# Side-chain requirements of a nanobody against a SnoaL-like protein

A site that mixes hydrophobic side chains with accessible backbone poses a double problem: a binder must cover the nonpolar surface closely while finding partners for the polar groups it buries. The SnoaL-like domain-containing protein from Actinomycetes presented such a site, assembled from helices, strands and loops, and variants of a nanobody (VHH) were compared against it. None was made or assayed, and all structures and outcomes were computed.

Target sequence: MTLDPDAVVRRLQECFNTRQFDQADELHTPNFFSHALGTTGFDAGKSVWRSLVTQFPDIRVVAEDVLVDRDRVAVRSSVEGLPVADGGPSPMMIEIFRIDNGRIAENWAVGTGLPYSAETL

Starting nanobody: QVQLVESGGGMVQPGGSLRLSCAASGFTLQYYDMSWVRRAPGKGPEWVSTIRASGGSINYADSVKGRFTISRDNAKNTLYLQMNSLKPEDTALYYCAARLPQFGLYHWGQGTQVTVSS

Computed backbone of the complex, before any changes:
Amino acid sequence: MTLDPDAVVRRLQECFNTRQFDQADELHTPNFFSHALGTTGFDAGKSVWRSLVTQFPDIRVVAEDVLVDRDRVAVRSSVEGLPVADGGPSPMMIEIFRIDNGRIAENWAVGTGLPYSAETL
Amino acid sequence: QVQLVESGGGMVQPGGSLRLSCAASGFTLQYYDMSWVRRAPGKGPEWVSTIRASGGSINYADSVKGRFTISRDNAKNTLYLQMNSLKPEDTALYYCAARLPQFGLYHWGQGTQVTVSS
């Protein structure tokens, strides 16, 4: 069954949030390309996910806005479980996915994460 | 645990050279944008150079172009900064930083001191 574009992206976030990293493999095309990491295939992204969870065990992504235009999905997400500067905004990220036949073929991402500061190290 | 450890700083005369190293542990350096940032006494942080994860493209601040070279060795999980033709203005605490763009996350080292004086 081919998932709607936004359903594929929501399932990806569910995999991250429930730590089902290997289950996310099937959500990607064989030649998936991450522009954020500069890598082909999902193995690099999975390695990054494992590192993030190790450092921030409570990290979760929450989709706030999901916009669909044909084969593209744009998602604005809040990120929970990261340190937040006193009085500062909660971390967020924006991702764009290109969906090919029910699977993620490409992604782009930026996030606001932790503030730039030597103190946060 | 995630850690960045800089080394290779020291005292050197103007015109001299130093090579800084930054060893990463707890994460795979090649998937991060890696930067050198310096902080001179009484000054805020100044970006020096970045080597990007994707494609490995390299950029330098104008003040160091032609004198400094950033590189990395993914097998050793280590970032380098070769500094040639050093000037007193290069005196600073040099930090390496790792940036994960999709989450906007940064990891910083403790810094290594570079002092350029007669």

Residues were numbered sequentially along each chain, without an antibody numbering scheme. In the starting model, the binder's third complementarity-determining region (CDR3) supplied most of the interface, supported by Y31 in CDR1 and framework residues V2 and W108. Each variant was built on and compared with the working design, the best obtained up to that point.

## 1. Y31L and Y106V

Combining Y31L in CDR1 with Y106V in CDR3 gave a variant that underperformed the starting design in silico. Binder Y31 had rested against target T39, A44 and V48, and binder Y106 against target Y116. Smaller aliphatic side chains may have covered these surfaces poorly, but the variant could not be placed reliably, and neither edit was kept.

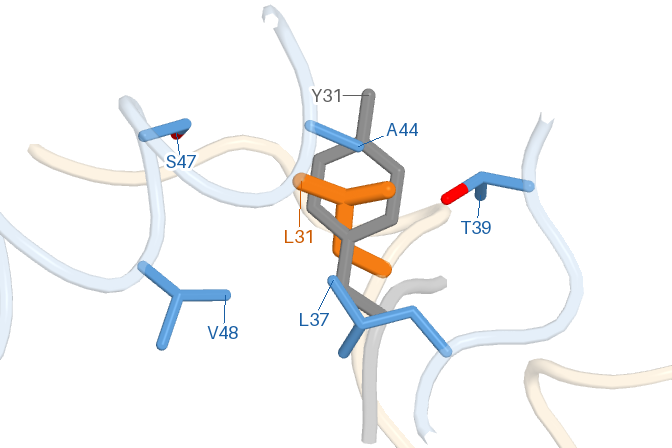
Y31L is shown with the old side chain in gray, the new one in orange, and target L37, T39, A44, S47 and V48 in blue. Here and below, any dashes link polar atoms that lie close in one sampled model; a bond that most other predictions lack is treated as absent in the text.

## 2. F103T and G104Y

The CDR3 edits F103T and G104Y together underperformed in silico and were dropped. Binder F103 had lain among hydrophobic target residues L52, I59, V79 and M93, its backbone hydrogen-bonded to target G113, while binder G104 skimmed target G111 to L114. No dependable pose emerged. Either removing the ring or crowding the glycine position could have been responsible.

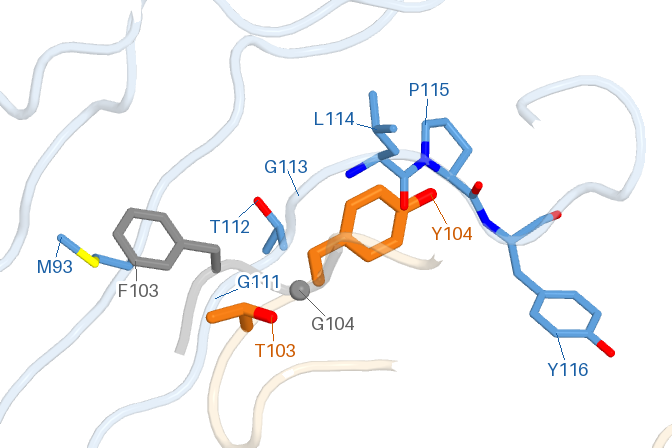
F103T and G104Y are overlaid on the earlier design's pose, beside target M93 and G111 to Y116.

## 3. T28N and Y31T

With T28N and Y31T in CDR1, the nanobody underperformed the working design in silico. Binder T28 had only grazed target S47, so losing the broader packing of Y31 seemed the likelier cause. The edits were not separated, however, and the variant's binding geometry remained uncertain.

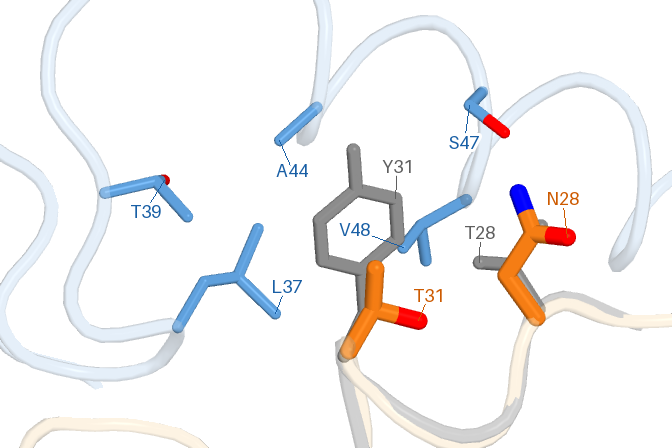
Y31T and T28N are superimposed on the earlier design's pose, with target L37, T39, A44, S47 and V48.

## 4. G104V

On its own, G104V in CDR3 underperformed in silico. The glycine had made only marginal contact with target G111 to L114, yet the valine variant had no convincing pose. Glycine fits tight spaces and adopts backbone angles unfavorable to β-branched residues, and the loop may have needed either property.

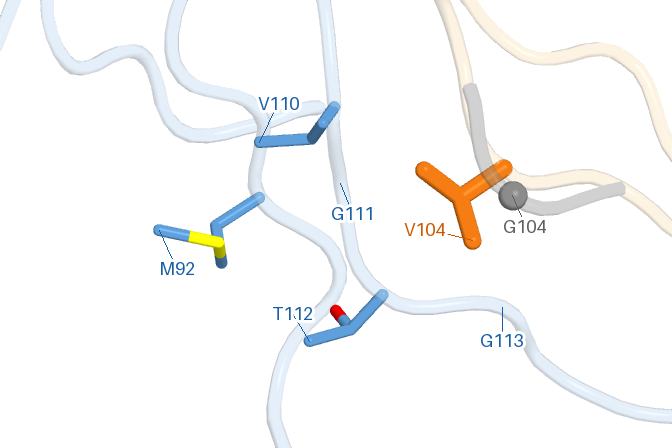
G104V is shown with target M92 and V110 to G113.

## 5. P101A and F103Y

The variant carrying P101A and F103Y in CDR3 underperformed in silico. Binder P101 and F103 had formed main-chain hydrogen bonds with target G111 and G113, respectively. Alanine may have loosened the loop, or tyrosine may have put a hydroxyl in nonpolar surroundings, but no reliable model distinguished these possibilities.

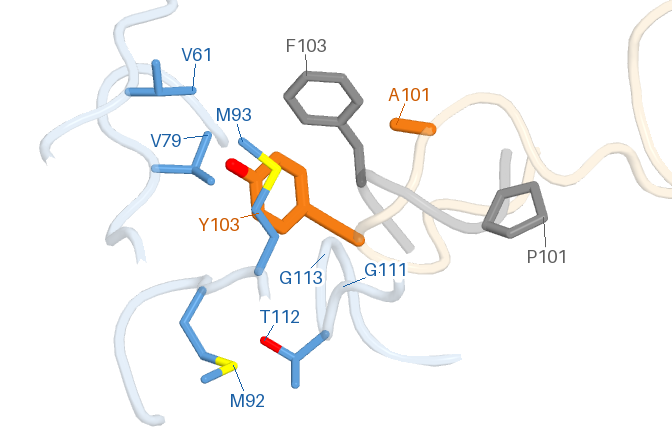
F103Y and P101A are laid onto the earlier design's pose, near target V61, V79, M93, G111 and G113.

## 6. G104V and L105F

Paired with its CDR3 neighbor L105F, G104V again underperformed in silico. Binder L105 had packed against target F56, L82 and L114, and the new contacts could not be assigned. Since G104V was already unfavorable alone, the result showed only that phenylalanine did not rescue it.

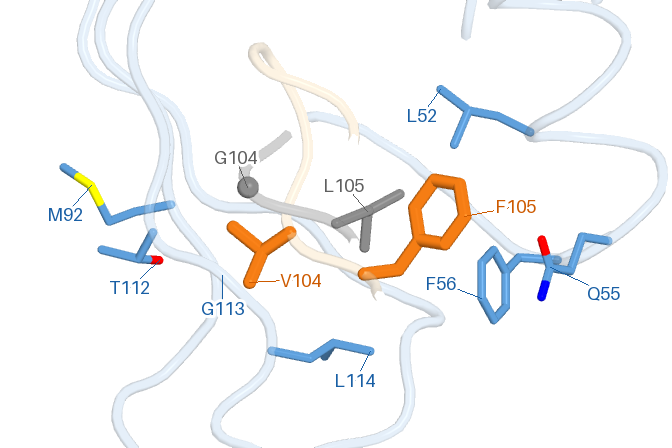
L105F and G104V appear with target L52, Q55, F56, M92 and T112 to L114.

## 7. F27I and Y106N

F27I in CDR1 and Y106N in CDR3 jointly underperformed the working design in silico. Binder F27 had scarcely reached target S51, whereas binder Y106 had lain against target Y116. With no trustworthy pose, lost aromatic packing and an altered CDR1 shape both remained plausible explanations.

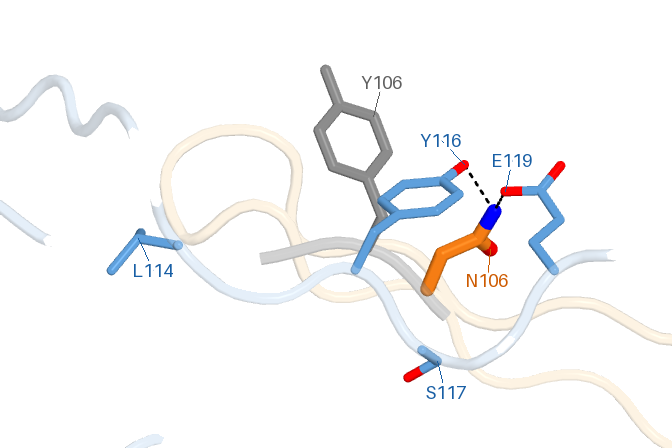
Y106N is drawn beside target L114, Y116, S117 and E119.

## 8. Y31I and F103Y

Introducing Y31I in CDR1 with F103Y in CDR3 produced a variant that underperformed in silico. Its placement was unresolved, but the edits altered both the ring facing target T39, A44 and V48 and the ring beside target V79 and M93. Neither variant containing F103Y isolated the cost of its hydroxyl.

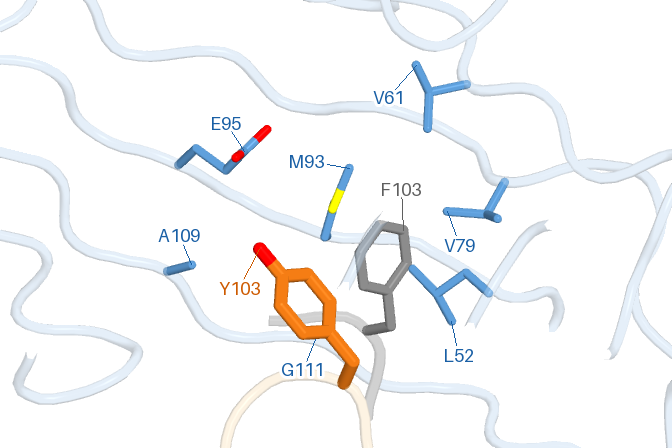
F103Y is shown among target L52, V61, V79, M93, E95, A109 and G111.

## 9. Q102E

Q102E in CDR3 performed about level with the working design in silico. Glutamate retained the glutamine's packing against target A109 and added contact with A36 and a backbone hydrogen bond to G111, while binder F103 gained target V61. The cost of partly burying a charge may have offset these additions. The edit was not carried forward.

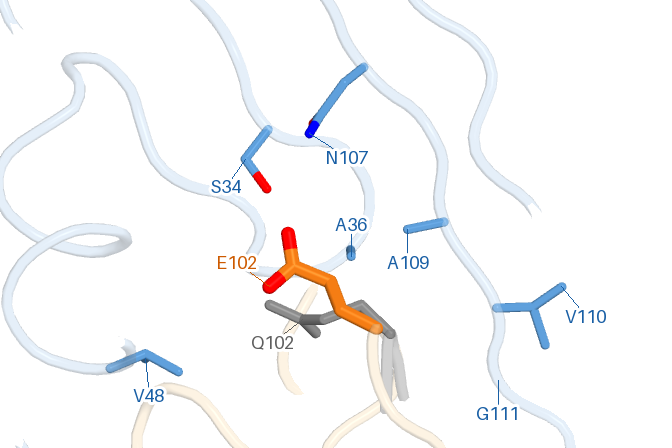
Q102E appears with target S34, A36, V48, N107 and A109 to G111.

## 10. Y32R

The single CDR1 edit Y32R underperformed in silico. The tyrosine had only brushed target S51, and the arginine variant lacked a credible pose, so the contacts did not explain the result.

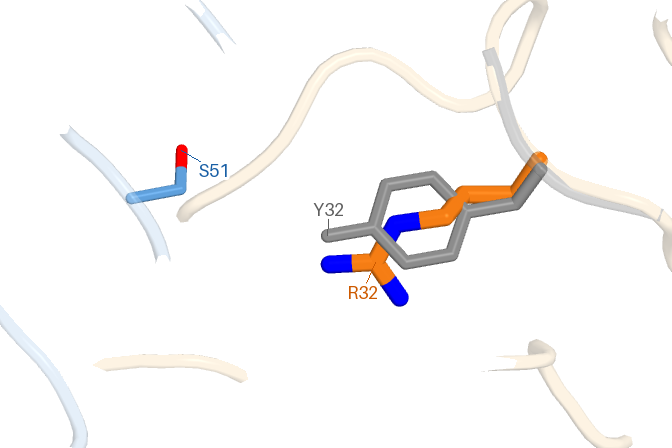
Y32R is overlaid on the earlier design's pose beside target S51.

## 11. F27L and Q102D

A variant combining F27L in CDR1 and Q102D in CDR3 underperformed in silico. Binder F27 had been at the fringe of target S51, and binder Q102 against target A109. Aspartate holds its charge closer to the backbone than the tolerated glutamate and may have fitted less well, although the pose was uncertain and F27L could have contributed.

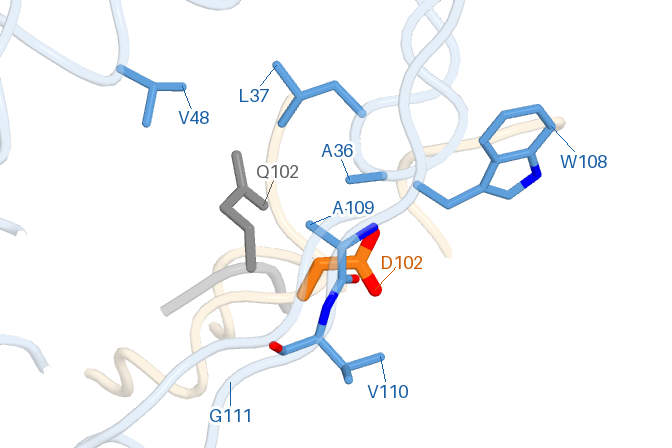
Q102D is placed on the earlier design's pose, with target A36, L37, V48 and W108 to G111.

## 12. Q102L

In silico, the CDR3 edit Q102L underperformed the working design, which was still the starting nanobody. Whether leucine preserved the contact with target A109 could not be established. Because glutamine and glutamate behaved alike, the position appeared to prefer a longer side chain with a polar end over a branched hydrocarbon.

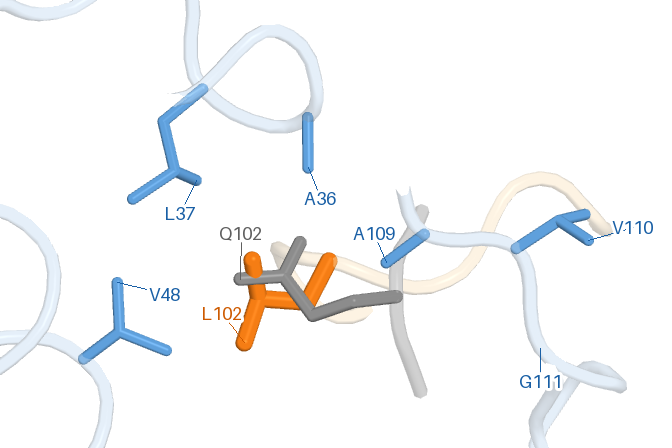
Q102L is shown with target A36, L37, V48 and A109 to G111.

## 13. P101V

P101V in CDR3 outperformed the starting nanobody by a wide margin in silico, and this variant became the working design. Valine kept the backbone hydrogen bond to target G111 and added packing against V110 on the same strand. It favors extended conformations and has the amide hydrogen that proline lacks, so it probably suited pairing with a strand while also burying nonpolar surface.

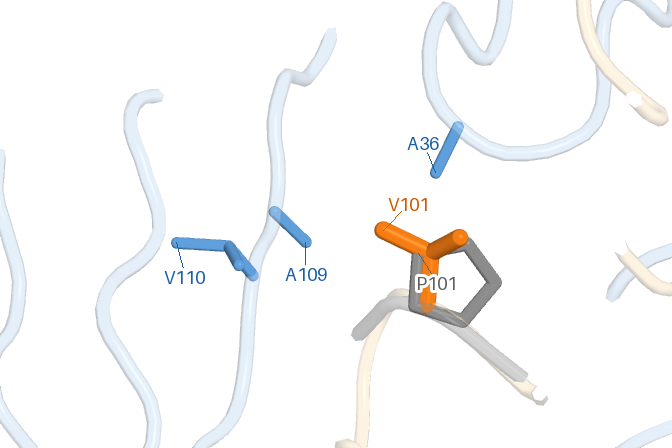
P101V is drawn beside target A36, A109 and V110.

## 14. S54I and Q102H

Adding S54I in CDR2 and Q102H in CDR3 gave a variant that greatly underperformed in silico. In the working design, binder S54 hydrogen-bonded to the backbone of target H35, and binder Q102 met target A36, L37 and A109 while pairing with the G111 backbone. Isoleucine lacks the serine hydroxyl, and a histidine ring may have fitted poorly. No reliable pose was obtained, and both edits were discarded.

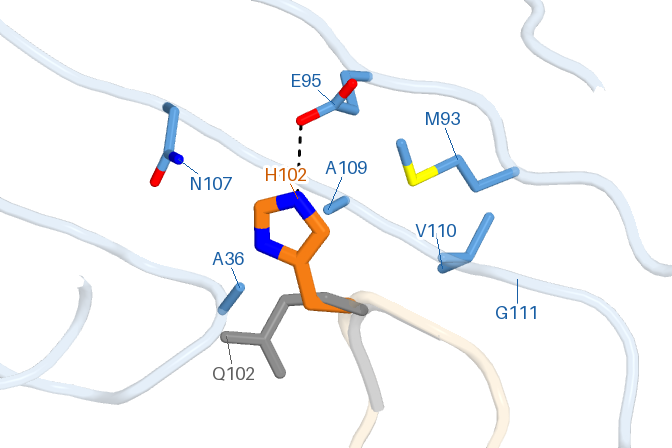
Q102H appears among target A36, M93, E95, N107 and A109 to G111.

## 15. L100P and V101P

The adjacent CDR3 edits L100P and V101P underperformed in silico and were not retained. Binder position 100 largely withdrew from target V48 and L52, and position 101 shifted from target V110 to A36 and L37. The backbone hydrogen bonds from binder residues 101 to 103 to target G111 and G113 disappeared. Elsewhere, binder Y31 exchanged target L37 for S47, and binder H107 gained target F56. Consecutive prolines probably disrupted the main-chain pairing, consistent with the earlier advantage of valine at 101.

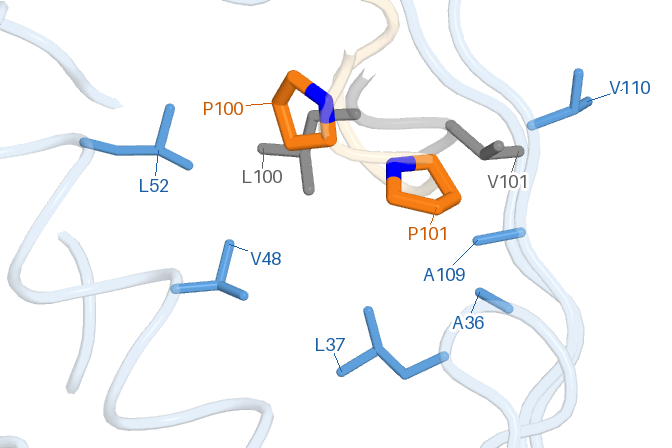
V101P and L100P are shown with target A36, L37, V48, L52, A109 and V110.

## 16. Q30R and L105I

Together, Q30R in CDR1 and L105I in CDR3 outperformed the working design in silico, and both were carried forward. Binder Q30 had lacked a stable partner, whereas arginine, a long hydrogen-bond donor, bonded to the backbone of target L37 and G38. Isoleucine touched target F56 and L82, where leucine in the working design had packed only against L82.

Binder Q102 also gained a hydrogen bond to target E95 while losing A36 and L37, and binder F103 lost target V79. The benefit could have come from the new polar anchoring, the hydrophobic fit, or both.

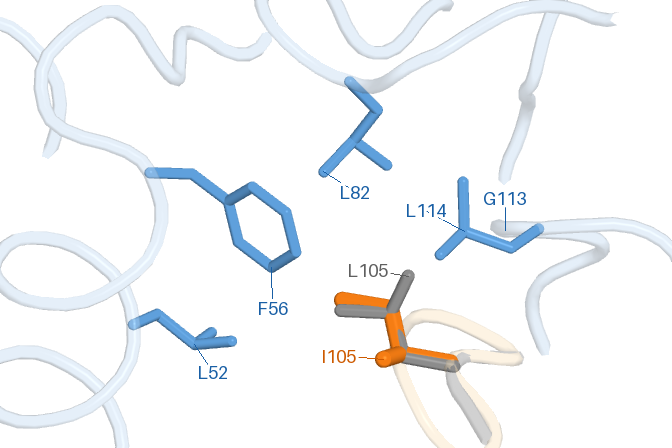
L105I is drawn with target L52, F56, L82, G113 and L114.

## 17. S54N and L100T

With S54N in CDR2 and L100T in CDR3, the variant outperformed the working design in silico and replaced it. Asparagine preserved the hydrogen bond to the target H35 backbone and added packing against H35 and G38. Threonine only grazed target V48 and L52, which leucine had covered.

Binder Y32 gained target V48, binder V101 gained target A36, and binder Y31 traded target L37 for S47, while the bond from binder Q102 to target E95 was lost. Closer packing around CDR1 and CDR2 may have outweighed the losses, but neither edit was examined alone.

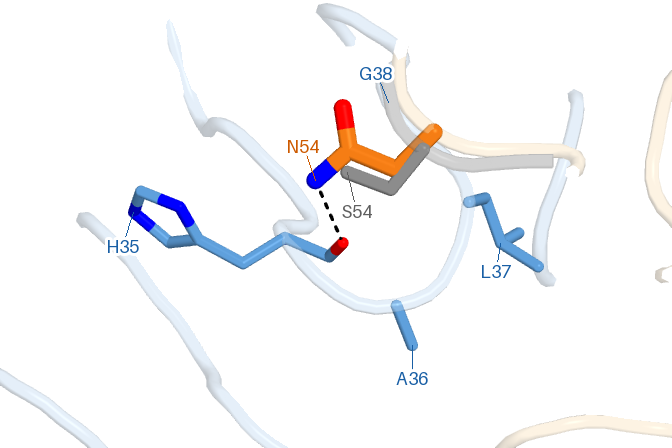
S54N is shown beside target H35, A36, L37 and G38.

## The resulting design and the preferences of the site

The best design carried Q30R, S54N, L100T, P101V and L105I. It far outperformed the start in silico, and its interface was predicted with confidence.

Final sequence: QVQLVESGGGMVQPGGSLRLSCAASGFTLRYYDMSWVRRAPGKGPEWVSTIRANGGSINYADSVKGRFTISRDNAKNTLYLQMNSLKPEDTALYYCAARTVQFGIYHWGQGTQVTVSS

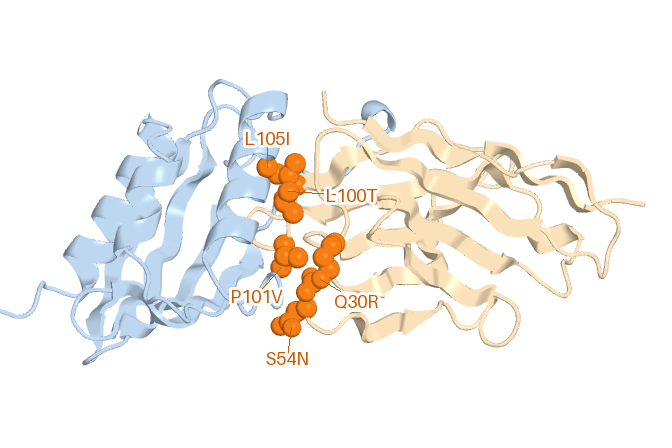
The whole final complex is shown with the target in pale blue, the binder in pale orange, and side chains that differ from the start as orange spheres.

The predictions favored a CDR3 whose backbone at positions 101 to 103 paired with target G111 and G113. Valine at 101 was the only improvement isolated as a single edit. It was accompanied by glutamine at 102, where glutamate had been tolerated, and glycine at 104. Hydrophobic coverage came from binder F103, against target F16, L52, I59, V79 and M93, and from binder I105, against target F56 and L82.

Around this core, paired edits supported an aromatic residue at binder position 31 and hydrogen-bond donors at 30 and 54, directed at the backbone of the target's H35 to G38 loop. Close packing at binder position 100 appeared dispensable.

The predictions most directly disfavored proline at binder position 101, leucine at 102, valine at 104 and arginine at 32. With less certainty, because the edits came in pairs, they also argued against combining isoleucine at 54 with histidine at 102, and against replacing the binder's Y31, F103 or Y106.